# Swapping side chains on a minibinder for a DUF1893 protein

The target was a bacterial DUF1893 domain-containing protein, or possibly one domain of it: MRDANLTGHLFHYFLASKDDLRVYRGTKLIFSSKDSGLAPLVDYVIKFAPATGEVLVFDRVVGNAAALLLKLALCTEVWSSLGSERAAQTLSNFGIGYHFVSEVPYILNRQSSDICPFEKLSMGKTADEFYETIKALH

The starting design was a 73-residue minibinder: MSRRGDRRLTLVRDLEPSRDGRSWLAITILEYRDGDTVSIDAAQVRFRTRRAAERYLERIRRKAEAQQALLSR

Modelled complex:
Amino acid sequence: MRDANLTGHLFHYFLASKDDLRVYRGTKLIFSSKDSGLAPLVDYVIKFAPATGEVLVFDRVVGNAAALLLKLALCTEVWSSLGSERAAQTLSNFGIGYHFVSEVPYILNRQSSDICPFEKLSMGKTADEFYETIKALH
Amino acid sequence: MSRRGDRRLTLVRDLEPSRDGRSWLAITILEYRDGDTVSIDAAQVRFRTRRAAERYLERIRRKAEAQQALLSR
Repeated sequence: MRDANLTGHLFHYFLASKDDLRVYRGTKLIFSSKDSGLAPLVDYVIKFAPATGEVLVFDRVVGNAAALLLKLALCTEVWSSLGSERAAQTLSNFGIGYHFVSEVPYILNRQSSDICPFEKLSMGKTADEFYETIKALH
Repeated sequence: MSRRGDRRLTLVRDLEPSRDGRSWLAITILEYRDGDTVSIDAAQVRFRTRRAAERYLERIRRKAEAQQALLSR
């Protein structure tokens, strides 16, 4: 209620942009990227998460892998164009608010031929376990 | 000639009543872009009357217009 109007406006502004990821602290944009996939969020967690405090995140696609990283990013609320059912469960378990324009069972690879490899890799892992795994691949 | 082609100021404004109907919310998003560098100043400001909110939004519009003129010099 208190900031819902501004958050929705910022999300629509994000959707009109070319960015795939935006991170806000309060009303200030502190990180953005035009790059797709999981890498920008991994970069954010590595570089900023210990120092920045709680954030609002806008992303194009949120699967379970992203949800685990959002926990480490100290995200309190995430809005995205597309989210997975697994991500919604994971975000709820972490107490992270979420808003998905569309929700699907699984995030698919770029060819839409199979489940995204990082989605598969994230299943059954804690946020810390997944982070250590994805960092080793980065 | 100036090198103004890479700099851009964008202003989004909105005005809406509060959920309880007792006040007015002025919403502004001001983006400054300089090549690949982006900064955003966003605000939600509460006013008791619609007229006060409208005056605030017009002041922000004029400020942005003046800033845009400086970028074009």

The site combined a target helix, carrying N5, L6, H9, L10 and Y13, with strand residues R22, Y24 and L29 and nearby loop residues such as T27 and K34. The binder faced it with three strands. Every structure here was predicted, and every outcome came from comparing modelled interfaces, with nothing measured at the bench.

Each mutant was compared with its parent, the best design up to that point. Swaps always refer to binder residues.

1. V38A yielded a binder predicted to grip the target about as firmly as the parent. On the binder's third strand, valine only grazed target L29, and alanine did the same, so the lost methyl groups probably contributed little. Binder Q44 also picked up a contact with target D3. The swap was not kept.

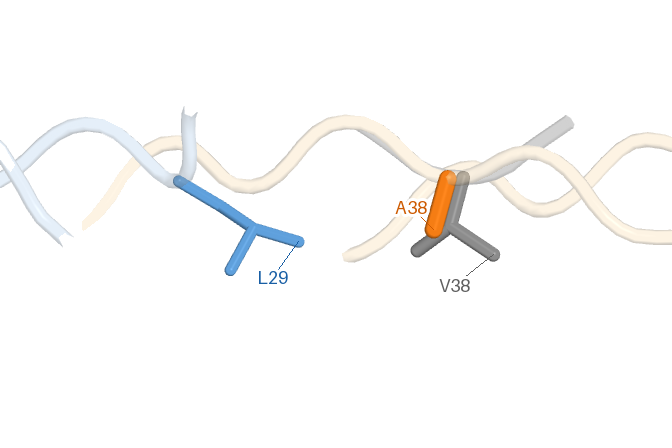
V38A beside target L29, with the old side chain in gray, the new one in orange and the target in blue. Here and below, any dashes link polar atoms that lie close in one sampled model; the text follows the consensus of the predictions, so the two can differ.

2. Carrying R19I+E31F, the binder was predicted to attach far less firmly. Binder R19 sat in a loop without a steady partner, while E31, on the second strand, formed a salt bridge with target R22 and both hydrogen-bonded to and packed against target Y13. Phenylalanine can make neither polar interaction, a plausible cause, though the mutant had no reliable pose and the two effects could not be separated. Both swaps were dropped.

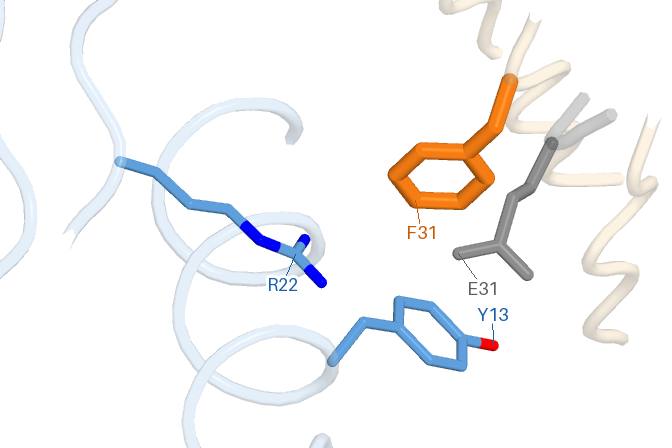
E31F with target Y13 and R22.

3. Upon R19M+A42T, the complex was predicted to form far less readily. Binder A42, on the third strand, had made a backbone hydrogen bond to target T27. A branched threonine may have crowded that close approach, but the mutant could not be placed with confidence, and the loop swap may have contributed. The parent stayed.

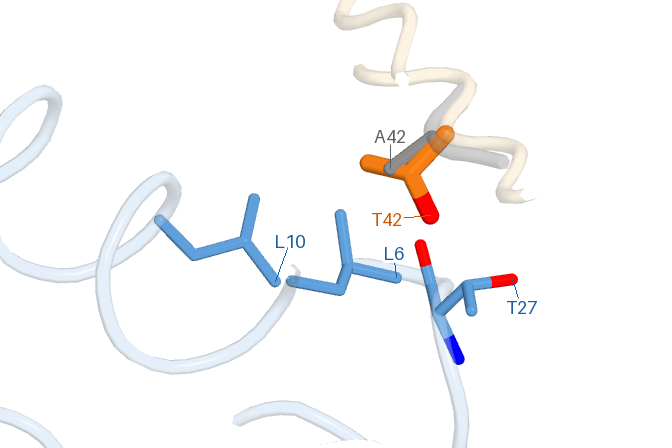
A42T laid onto the parent's pose, with target L6, L10 and T27.

4. Introduced into the parent, L25R produced a large loss in predicted binding and was discarded. This second-strand leucine had only brushed target N5, too light a contact to explain why the mutant lacked a dependable pose. A long, charged side chain may have been hard to accommodate at this edge of the site.

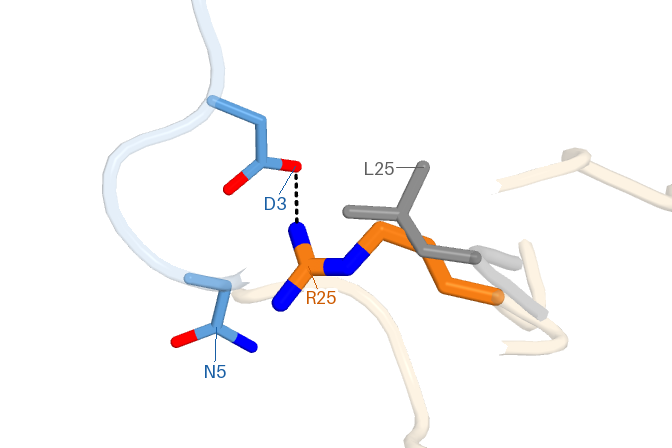
L25R near target D3 and N5.

5. E31Q+A42N strongly disfavored complex formation in the model, which found no convincing arrangement. Glutamine removed the charge that had paired with target R22, while asparagine added polar bulk where the binder's backbone met target T27. Either could have been responsible, and neither was kept.

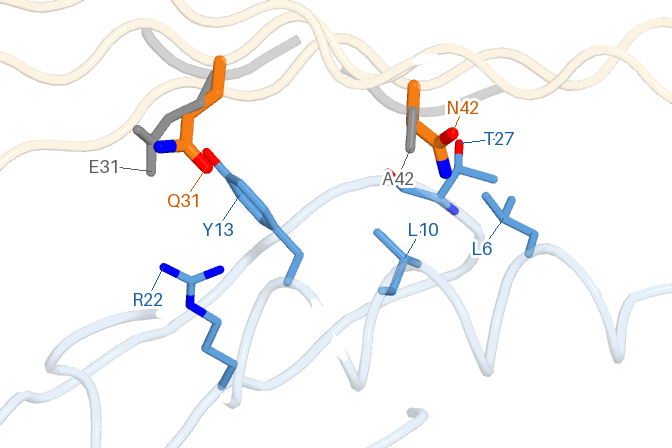
E31Q+A42N laid onto the parent's pose, with target L6, L10, Y13, R22 and T27.

6. A42H gave a binder expected to hold the target less firmly than the parent. Its pose was uncertain, but this lone swap showed that position 42 was sensitive in its own right. The histidine ring was probably too large to let the backbone stay close to target T27. Alanine remained.

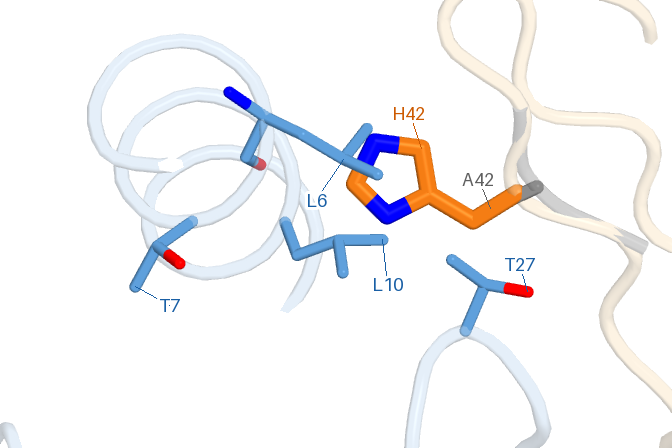
A42H laid onto the parent's pose, with target L6, T7, L10 and T27.

7. With R19K, the binder was predicted to attach with about equal firmness. Neither arginine nor lysine made a lasting target contact from this loop, and the positive charge was preserved, so there was little reason for a difference. The parent was unchanged.

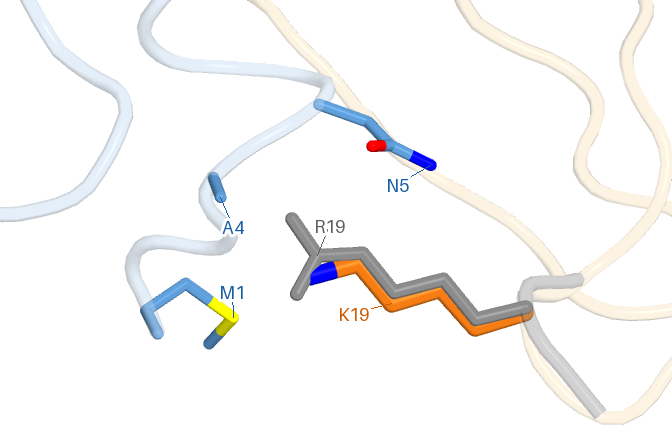
R19K with target M1, A4 and N5.

8. After I29Q, the modelled complex formed far less readily. From the second strand, isoleucine had rested against H9, L10 and Y13 on the target helix. The glutamine mutant had no trustworthy pose, probably because a polar amide was a poor substitute in this largely hydrophobic patch. Isoleucine stayed.

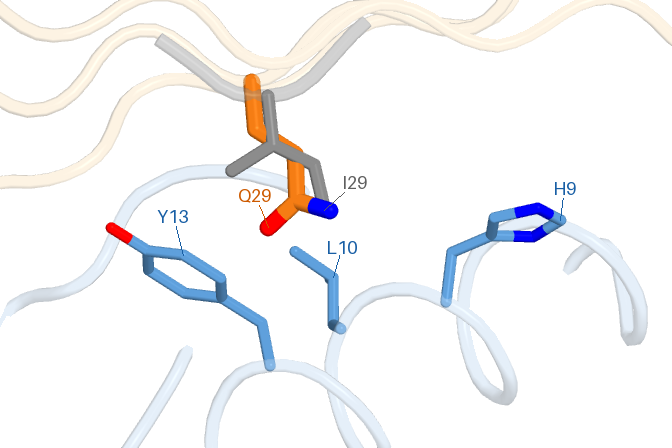
I29Q facing target H9, L10 and Y13.

9. D41E produced a gain in predicted binding. Aspartate on the third strand had no steady target contact, whereas the longer glutamate just reached target T27. Binder Q44 also packed against target D3, although that had happened with V38A to no benefit. These small changes did not fully explain the gain. This mutant became the parent.

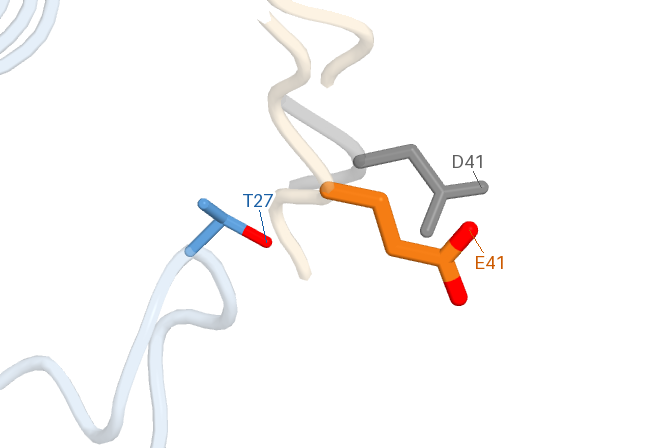
D41E beside target T27.

10. R33E+I40L was predicted to strongly disfavor complex formation and left no reliable pose. Binder R33, on the second strand, had sat near the positive target residues R22 and K34, so reversing its charge looked helpful on paper. Binder I40, on the third strand, had packed against target Y13, Y24 and L29 and shared a backbone hydrogen bond with that leucine. The different branching at position 40 may have spoiled the fit, but neither swap was tested alone. Both were dropped.

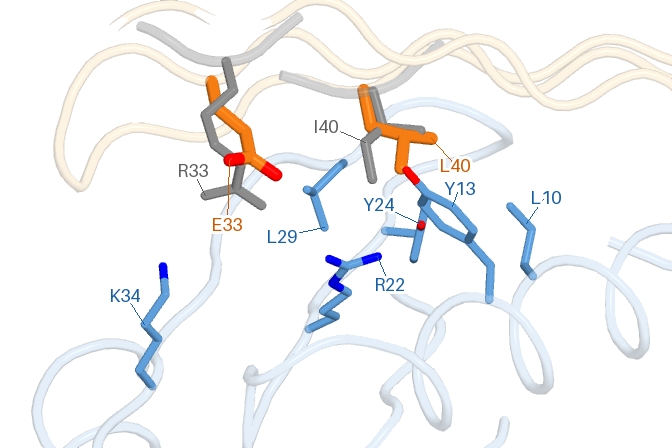
R33E+I40L with target L10, Y13, R22, Y24, L29 and K34.

11. E16L yielded a binder whose computed grip roughly matched the parent's. The first-strand glutamate had hydrogen-bonded to target N5, while leucine lightly touched target N5 and H9. Elsewhere, binder I27 gained packing against target N5, and binder Q44 lost its hydrogen bond to the backbone of target L6. Gains and losses may have cancelled, and the swap was not carried forward.

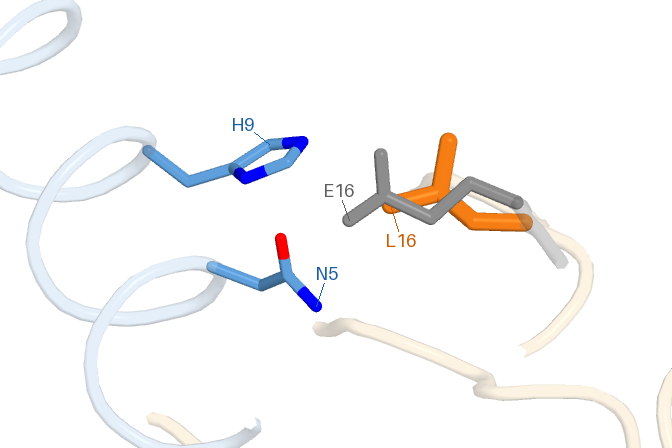
E16L with target N5 and H9.

12. Carrying T37P+A42G, the binder was predicted to attach far more firmly. Glycine gave up alanine's packing against target L6 but retained the backbone hydrogen bonding with target T27. Binder position 37, in a loop, had no steady target contact before or after. Glycine may have eased a tight fit, and proline may have stiffened the loop, but neither could take sole credit. Both joined D41E in the new parent.

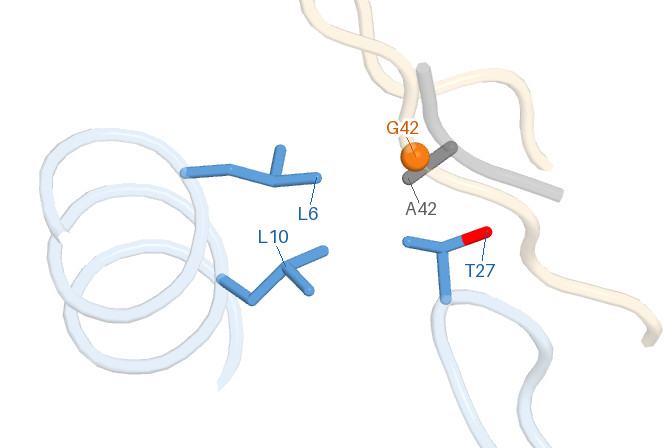
A42G with target L6, L10 and T27.

13. Upon L25Y+Q44K, the complex was expected to form far less readily, and no clear pose emerged. Binder L25 had only skimmed target N5, while Q44, on the third strand, had hydrogen-bonded to the backbone of target L6. The bulkier ring, the loss of the amide or both could have hurt. The pair was discarded.

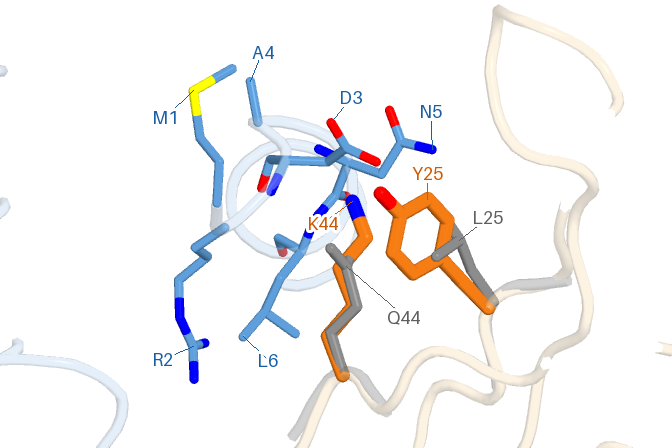
L25Y+Q44K laid onto the parent's pose, with target residues M1 through L6.

14. Placed in the parent, I60M produced essentially no net change in predicted binding. The position lay in the binder's helix, where neither side chain engaged the target, and one hydrophobic residue apparently served as well as the other. It was not kept.

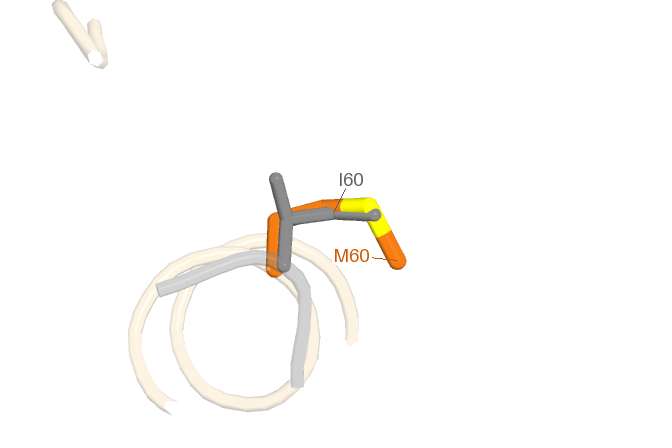
I60M, with no target residue close enough to be drawn.

15. E16S likely disfavored complex formation, according to the model. Glutamate had hydrogen-bonded to and packed against target N5, which serine scarcely reached. A new contact between binder I27 and target L6 evidently did not compensate. Since leucine had been tolerated in an earlier parent, size may have mattered more than charge here. Glutamate stayed.

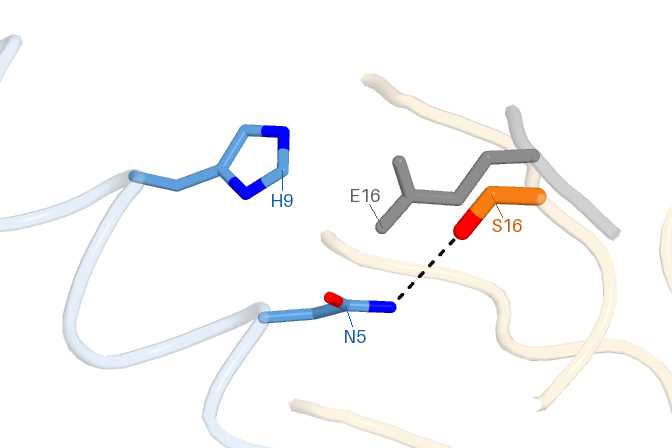
E16S with target N5 and H9.

16. Q44K alone gave a binder predicted to grip far less firmly, so L25Y was not needed for a large loss. Glutamine had bonded to the backbone of target L6, whereas the lysine mutant had no dependable pose. E16L had lost that bond without a net penalty, which suggested that lysine's charge or shape was also a problem. The swap was dropped.

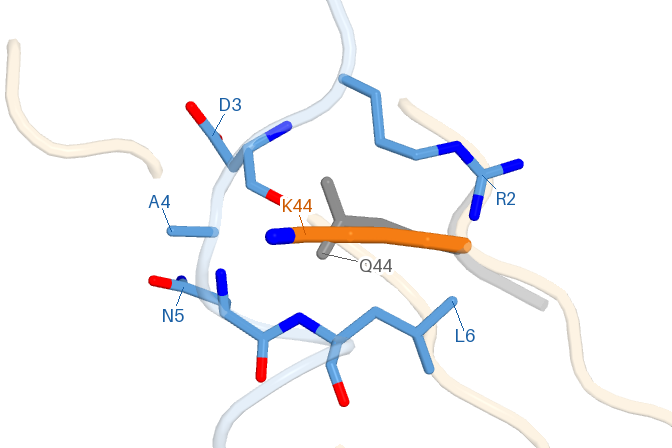
Q44K laid onto the parent's pose, with target residues R2 through L6.

17. With R19E+G42A, the modelled binder attached less firmly. Binder R19 had grazed target A4 and N5 in this parent, and glutamate lost those touches. Alanine preserved the backbone bonding to target T27 and added packing against target L6 and L10, yet the mutant still fared worse. That fitted a preference for glycine, although the charge reversal could also have been responsible. Neither swap was kept.

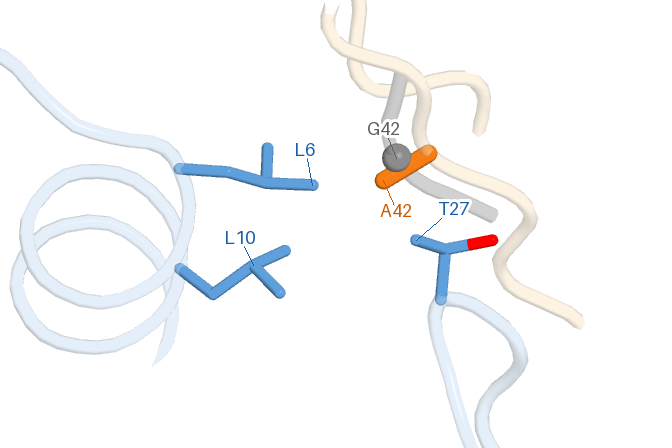
G42A with target L6, L10 and T27.

18. Upon Q44Y, the complex was predicted to form far less readily. The glutamine that had bonded to the backbone of target L6 gave way to a bulky ring, and the binder could no longer be placed reliably. Together with lysine, this suggested that the spot suited a slim, neutral amide. The parent stayed.

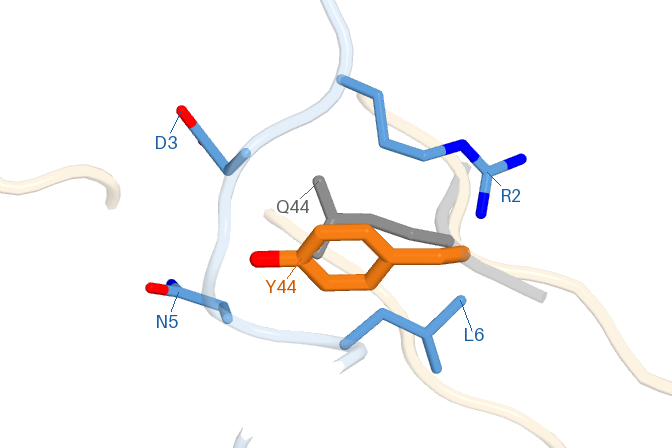
Q44Y laid onto the parent's pose, with target R2, D3, N5 and L6.

The best design overall carried T37P+D41E+A42G. It had a confidently modelled interface and was predicted to bind far better than the starting design.

Its sequence was: MSRRGDRRLTLVRDLEPSRDGRSWLAITILEYRDGDPVSIEGAQVRFRTRRAAERYLERIRRKAEAQQALLSR

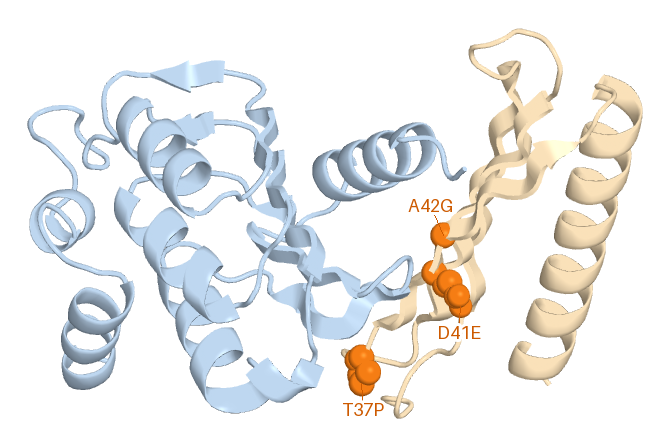
The final complex, with the target in pale blue, the binder in pale orange and the side chains that differ from the start as orange spheres.

For this target, the predictions favored a hydrophobic center, with binder I29 against target H9, L10 and Y13, and binder I40 against target Y13, Y24 and L29. The case for I29 came from a single swap, while that for I40 rested on a pair. Binder V12, D14 and I27 also lined the target helix but were never varied. Along the third strand, the best design used backbone hydrogen bonds to target T27 and L29, with glutamate at binder position 41 and glycine at 42 accompanied by proline at 37.

Around that center, the predictions favored glutamine at binder position 44, a side chain larger than serine at 16 and, less certainly, glutamate at 31 beside target Y13. They argued against a polar residue at 29, bulk at 42, arginine at 25, and lysine or tyrosine at 44. Mild swaps at 19, 38 and 60 made little predicted difference.